# Designing a minibinder against a Chloroflexota cupin

The target is a cupin domain-containing protein from a Chloroflexota bacterium. Its binding site spans several β-strands and neighboring loops, with a mix of hydrophobic side chains, polar groups and exposed backbone.

Target sequence: MERITRIGDYLRTLAARVGLPMCGAGRTMEGTHRMEVVRAAEGETVESSTAEIFQGGHVWARRIAGGDTGRGDQMSFGIVQFAAGARTKLHRHTSDQLLYVVAGIGKVGAGGEEHVISAGDFIHIPAGEDHWHGAGDTGSPMSHITIMLDDAVSTVTE

The starting minibinder, 83 residues long: MRFRIQAFYTNATAAEVEGAGERLRAALTPEQRERATIHVLPPVLGGNGILVLDLDADEEPDIDAEVFTVEGDVLIFFERLEN

Predicted structure:
Amino acid sequence: MERITRIGDYLRTLAARVGLPMCGAGRTMEGTHRMEVVRAAEGETVESSTAEIFQGGHVWARRIAGGDTGRGDQMSFGIVQFAAGARTKLHRHTSDQLLYVVAGIGKVGAGGEEHVISAGDFIHIPAGEDHWHGAGDTGSPMSHITIMLDDAVSTVTE
Amino acid sequence: MRFRIQAFYTNATAAEVEGAGERLRAALTPEQRERATIHVLPPVLGGNGILVLDLDADEEPDIDAEVFTVEGDVLIFFERLEN
């Protein structure tokens, strides 16, 4: 079925950082109280493909900036990257979620409707709305920024 | 039959990932190119570069792994897609 060819083998590790549909990792009690500048080359995404919320392929995620206080008084900013074929399951959040597509072609779905989305598109998903998103069956990978409150809880509903 | 190759690049520049995409296209025969789709996703904010080939072919493509090589690390996955 699937084959892996090593050209630069690297052992995958660790739970995703804060502000993403993954639990609790990376929380800080103090939060963020100063302007943050995050450089394009800075940081490292973490493979998150085995998290319950994902299906269909490989997914990487990273907290970019913002808070992870758990109080809901700061915003949290992340990036999620879907390989071709990968998407979330149907789920909802306790916070509004904003997505901004950085690159690639993906899809979002809610209420039985689907929309193709691509670089530059902005998606607002109200708190409590069951939805999914990802690269899906577009044939393209897709990356998006995600923004939620730092106390957001995600619930898989399918 | 449909085949998918996805390559995931860590610590590579956008130019390196685009270069790998160009080498991949050049490694296909003219017949394969007519039945192939290639997508390149640049690295940004710590994200991977991603290179995807979808190919409609009668047999599994034989592509040298060196085609995908850049200075950074790469992982390559191969799938035979259903229908």

Every complex here is a computed model, and every binding outcome is a prediction drawn from those models rather than a measurement. Each variant makes its substitutions in the current lead, the best binder so far.

## 1. Positions 50 and 73

What happens with I to S at position 50 and D to F at position 73? The pair is predicted to bind worse, so the starting design stays. In strand 3, binder I50 rests against target Q81 and P141, while D73 in strand 4 has no stable partner. Serine plausibly gives up useful hydrophobic packing, but the variant yields no reliable pose, and neither substitution is tested alone.

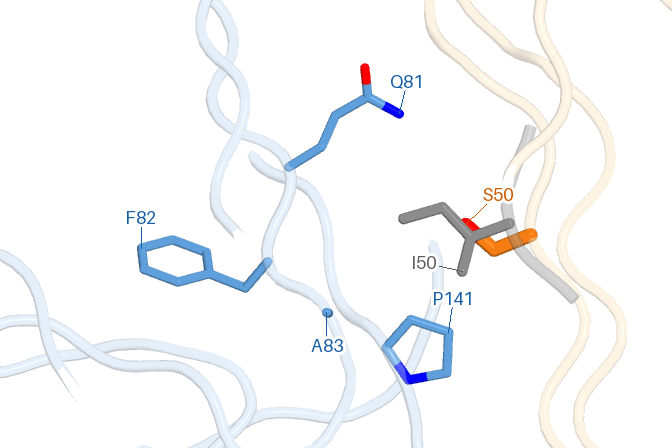
I to S at position 50, with the old side chain gray, the new one orange, and target Q81, F82, A83 and P141 blue. Throughout, dashed lines are the polar contacts of just the one model drawn; the text goes by what most predictions agree on, which may be fewer bonds.

## 2. Position 41

How does L to M at position 41 fare? It is predicted to be advantageous and becomes the current lead. From strand 2, leucine touches target Q81, A103 and P141. Methionine keeps these partners and adds target M142, suggesting that a longer, flexible chain fits further into this patch.

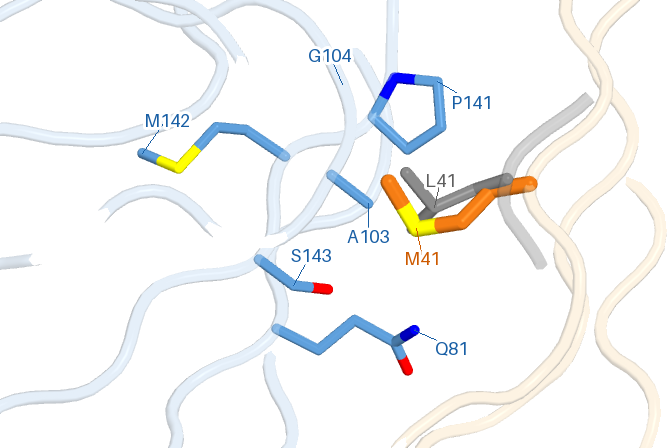
L to M at position 41, beside target Q81, A103, P141 and M142.

## 3. Positions 39 and 41

What about H to E at position 39 with M to L at position 41? This variant underperforms badly in silico and is dropped. In the current lead, these strand 2 residues cover target S140 and the patch around P141; the variant cannot be placed with confidence. Restoring leucine undoes the previous gain, and a charge beside the target loop may add to the cost.

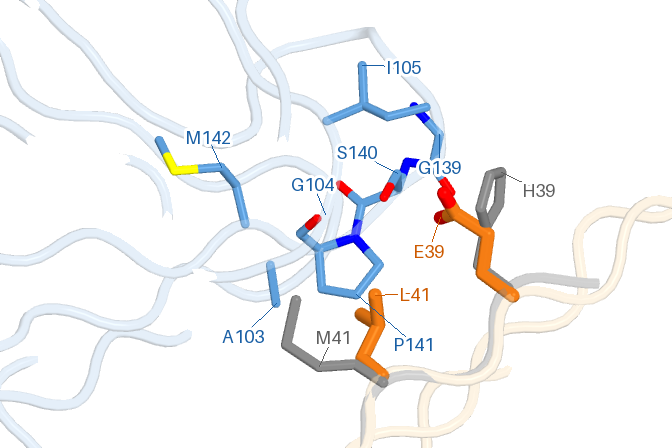
H to E at position 39 and M to L at position 41, overlaid on the earlier pose near target A103, S140, P141 and M142.

## 4. Position 4

What would you expect from R to F at position 4? It is predicted to be highly damaging, and arginine stays. Binder R4, in strand 1, lies against target A84, whereas phenylalanine only grazes target G139. Despite gains elsewhere, binder V52 loses target A84 and binder N48 loses a hydrogen bond to target Q81. A rigid ring may fit this loop less well than a flexible chain.

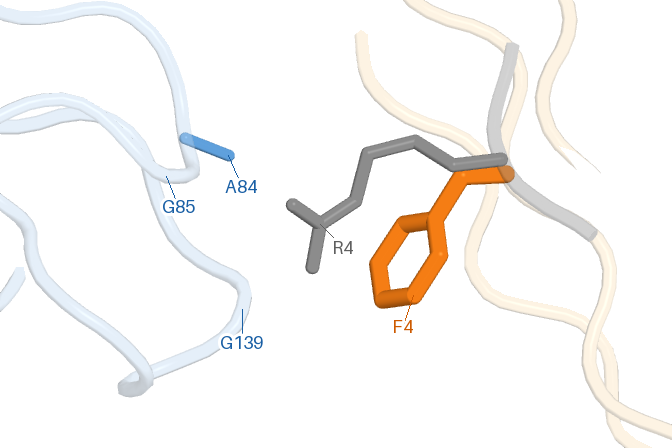
R to F at position 4, near target A84, G85 and G139.

## 5. Position 54

Does D to N at position 54 matter? It is predicted to stabilize the complex and is carried forward. Aspartate, in strand 3, hardly reaches target G139, but asparagine sits against it and hydrogen-bonds to its backbone. The likely reason is that an amide can donate a hydrogen bond, which a similarly sized carboxylate cannot.

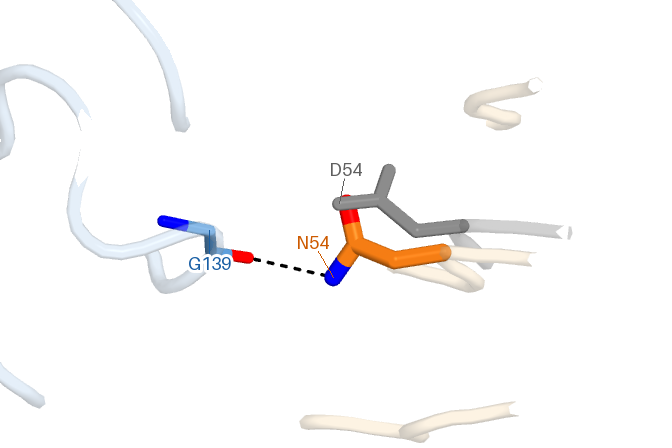
D to N at position 54, beside target G139.

## 6. Position 6

Where does Q to Y at position 6 take us? The variant is predicted to bind far worse and is set aside. Binder Q6, in strand 1, nestles against target A84 and hydrogen-bonds to its backbone. Tyrosine's bulky ring probably cannot reproduce that geometry, though there is no trustworthy pose to check.

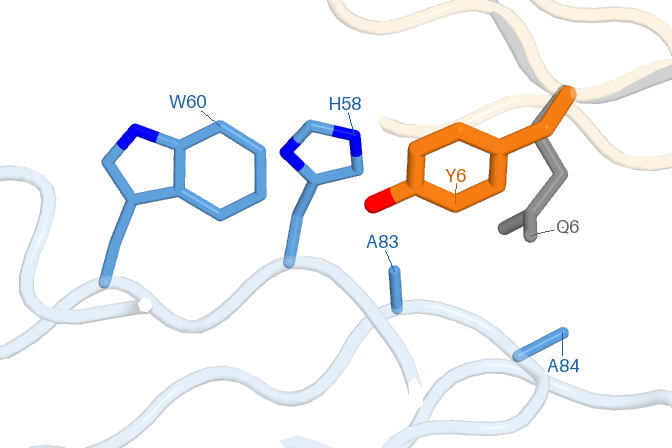
Q to Y at position 6, overlaid on the earlier pose near target H58, W60, A83 and A84.

## 7. Position 4

And R to L at position 4? It underperforms in silico, so R4 remains. In the current lead, arginine both touches target A84 and hydrogen-bonds to its backbone. Leucine preserves the touch but cannot make that bond, and backbone bonds at binder L45 and G46 also rearrange. An aliphatic chain seems to replace only part of what arginine offers.

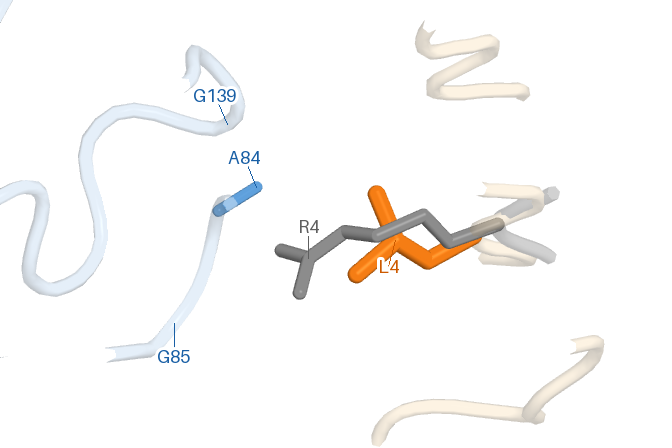
R to L at position 4, near target A84, G85 and G139.

## 8. Positions 4 and 50

What follows from R to D at position 4 plus I to V at position 50? Together they are predicted to destabilize the complex severely, and neither is kept. Aspartate has no lasting contact where arginine held target A84, valine retains target P141 but loses Q81, and the binder shifts. Both side chains may be too short, but their effects cannot be separated.

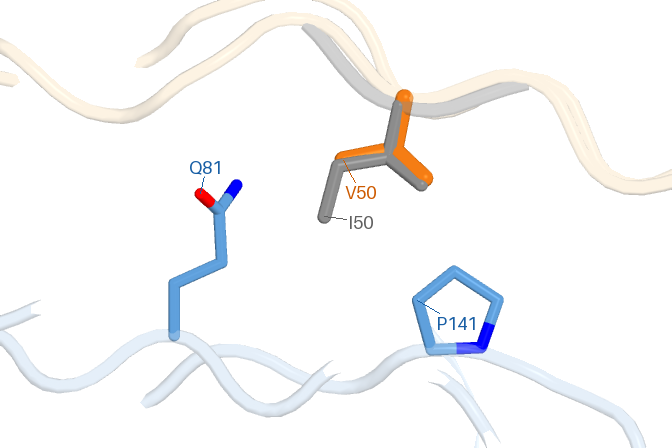
I to V at position 50, near target Q81 and P141, with the old binder overlaid on the new pose.

## 9. Position 45

How does the complex respond to L to E at position 45? Predicted binding is much worse, and the current lead stands. This loop residue keeps its backbone hydrogen bond to target R62 but loses target A40 and I79. The binder moves, and its G46 loses backbone bonds to target E42 and T45. A charge is plausibly costly near this hydrophobic surface.

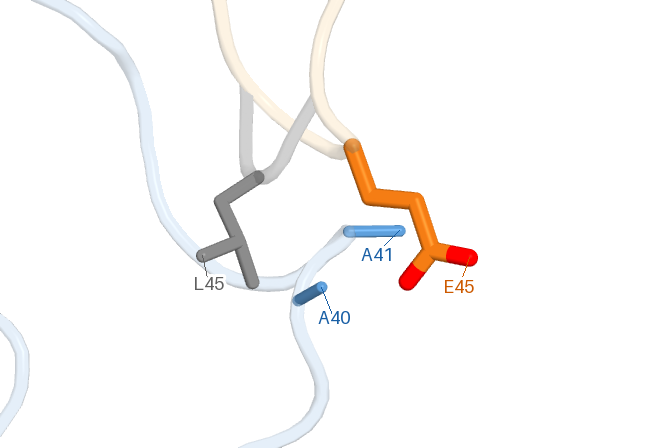
L to E at position 45, near target A40 and A41, with the old binder overlaid on the new pose.

## 10. Position 8

What does F to N at position 8 do? It is predicted to be tolerated, with no clear gain, and is not adopted. From strand 1, phenylalanine spans target H58, W60 and A83; asparagine meets only W60. As the binder repositions, its loop loses backbone bonds, but its V44 and L45 reach target V102 and its I50 reaches target W60. These changes may cancel out.

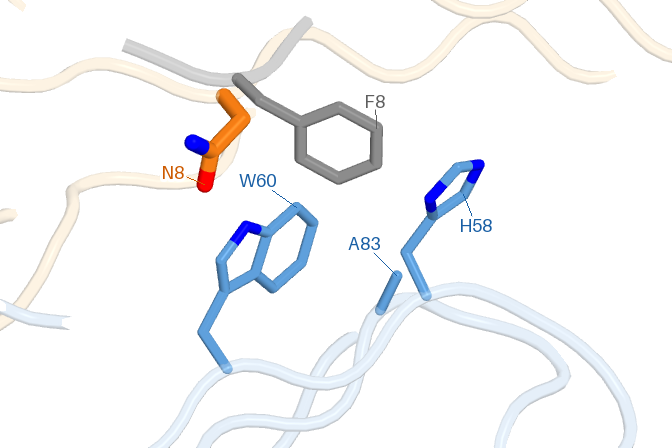
F to N at position 8, beside target H58, W60 and A83.

## 11. Position 8

And F to V at position 8? This variant outperforms the current lead in silico and replaces it. Valine also touches only target W60, and the pose again shifts, bringing binder L45 onto target V102 while some loop backbone bonds disappear. Since asparagine only breaks even, a side chain both compact and nonpolar appears to suit the tryptophan ring best.

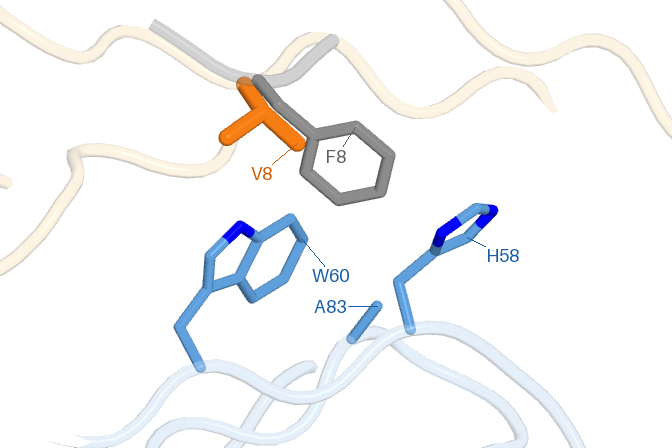
F to V at position 8, beside target H58, W60 and A83.

## 12. Positions 75 and 77

What comes of L to R at position 75 with F to W at position 77? The pair is predicted to bind better, and both strand 4 substitutions are kept. Leucine has no regular partner, whereas arginine forms a salt bridge with target E47. Tryptophan keeps phenylalanine's contact with target H58 and extends to A83. Charge pairing, the broader ring or both may be responsible, even as binder R4 loses its hydrogen bond to target A84.

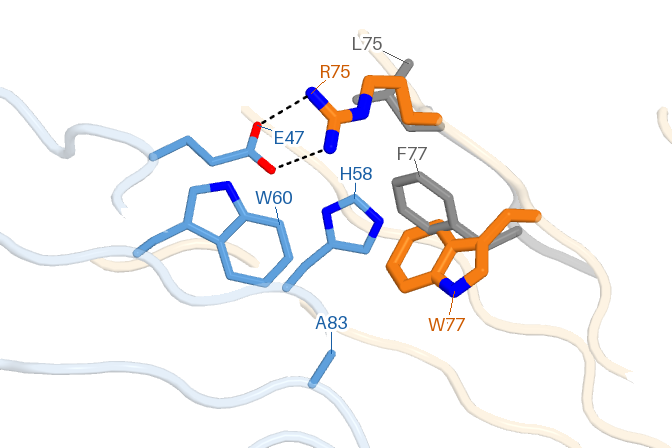
L to R at position 75 and F to W at position 77, near target E47, H58, W60 and A83.

## 13. Position 44

Does V to L at position 44 make a difference? Predicted binding is about the same, so valine stays. Either loop residue leans on target V102, suggesting that the extra carbon finds little to do. Elsewhere, binder I50 loses touch with target W60.

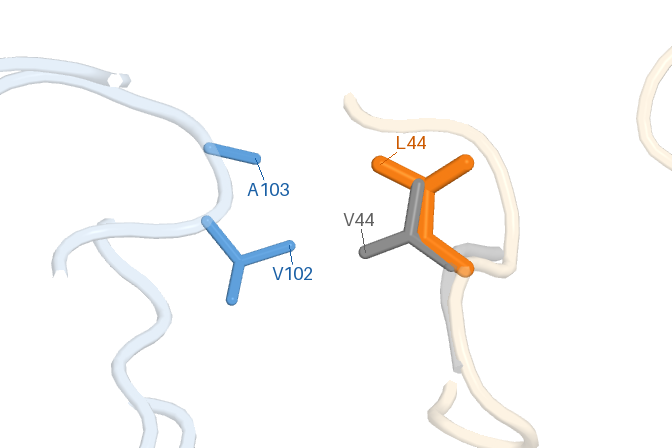
V to L at position 44, beside target V102 and A103.

## 14. Positions 4 and 77

How about R to N at position 4 with W to V at position 77? The combination is predicted to be strongly damaging and is discarded. Asparagine merely brushes target A84, where arginine packs, and valine keeps target H58 but loses A83. Reduced coverage of this target loop could explain the drop, though neither substitution can be blamed alone.

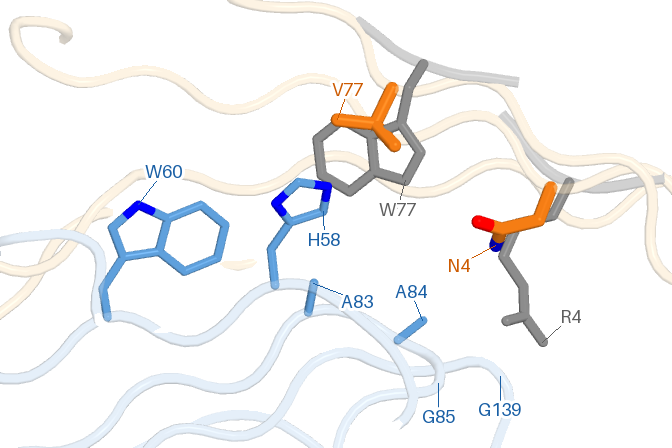
R to N at position 4 and W to V at position 77, near target H58, A83 and A84.

## 15. Position 45

What would you predict for L to S at position 45? It is tolerated in silico, leaving the current lead unchanged. Serine gives up leucine's packing against target I79, V102 and I145 but preserves the backbone hydrogen bond to target R62. That packing therefore looks dispensable here, and glutamate's earlier penalty more likely reflects its charge than the missing leucine.

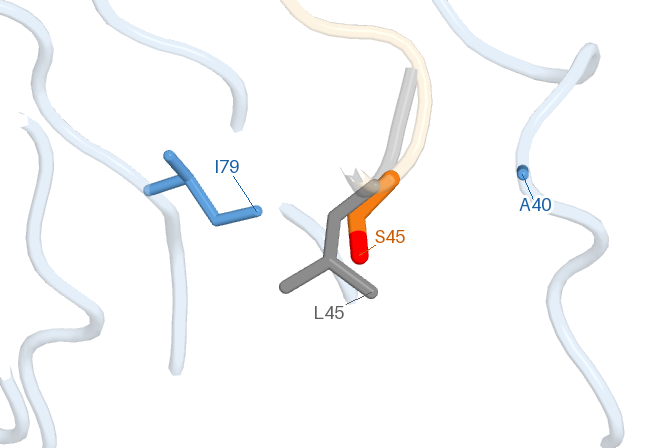
L to S at position 45, near target A40 and I79, with the old binder overlaid on the new pose.

## 16. Position 54

How does N to Q at position 54 compare? It is predicted to bind about equally well, and asparagine is retained. Glutamine only skims target G139 and loses the hydrogen bond, while binder R4 regains its bond to target A84, perhaps compensating. Alternatively, asparagine's advantage over aspartate may owe much to removing the charge.

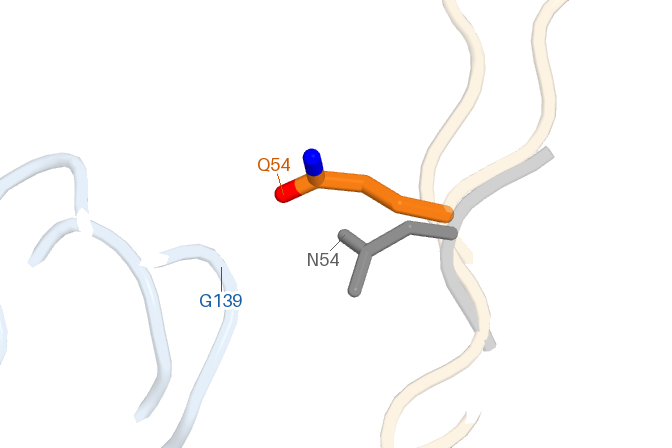
N to Q at position 54, beside target G139.

## 17. Position 83

What is the effect of N to D at position 83? It is predicted to be neutral and is not carried forward. Neither residue, at the binder's C-terminus, makes a persistent target contact, so the new charge probably has little to act on.

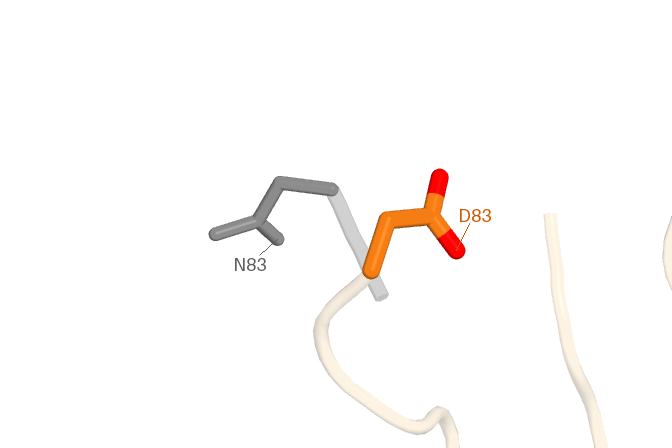
N to D at position 83, with the old binder overlaid on the new pose and no target residue close enough to draw.

## What the target wants

The best design is variant 12, predicted to bind far better than the start, with a confidently modeled interface. It carries F to V at position 8, L to M at position 41, D to N at position 54, L to R at position 75 and F to W at position 77.

Its sequence: MRFRIQAVYTNATAAEVEGAGERLRAALTPEQRERATIHVMPPVLGGNGILVLNLDADEEPDIDAEVFTVEGDVRIWFERLEN

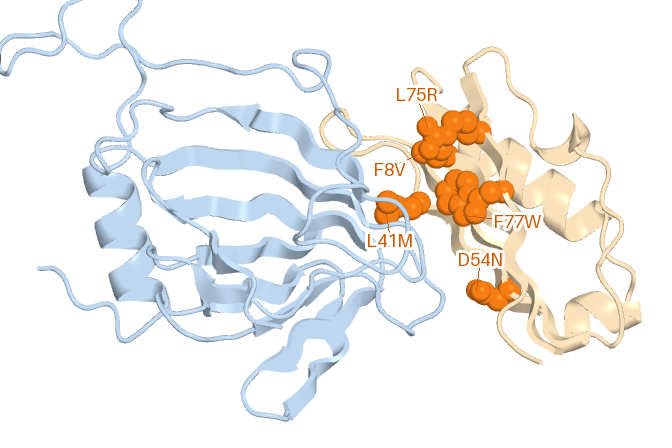
The final complex, with the target pale blue, the binder pale orange and side chains that differ from the start as orange spheres.

The predictions favor covering two target loops. Around target A83 and A84, they prefer long, flexible R4, the amide of Q6 and probably a large aromatic at position 77. Along target G139 to P141, they prefer methionine at 41 and a neutral amide at 54, supported by binder H39, I50 and V52. Compact, nonpolar V8 suits target W60, and binder R75 pairs with target E47, although its benefit is seen only alongside W77. Binder N48 and the backbone at 45 supply hydrogen bonds to target Q81 and R62, respectively.

The models allow some freedom at binder positions 44, 45 and 83. They disfavor replacing R4, placing tyrosine at 6 or putting glutamate at 45. Less certainly, because the evidence comes from paired substitutions, they also argue against glutamate at 39 and smaller side chains at 50 and 77.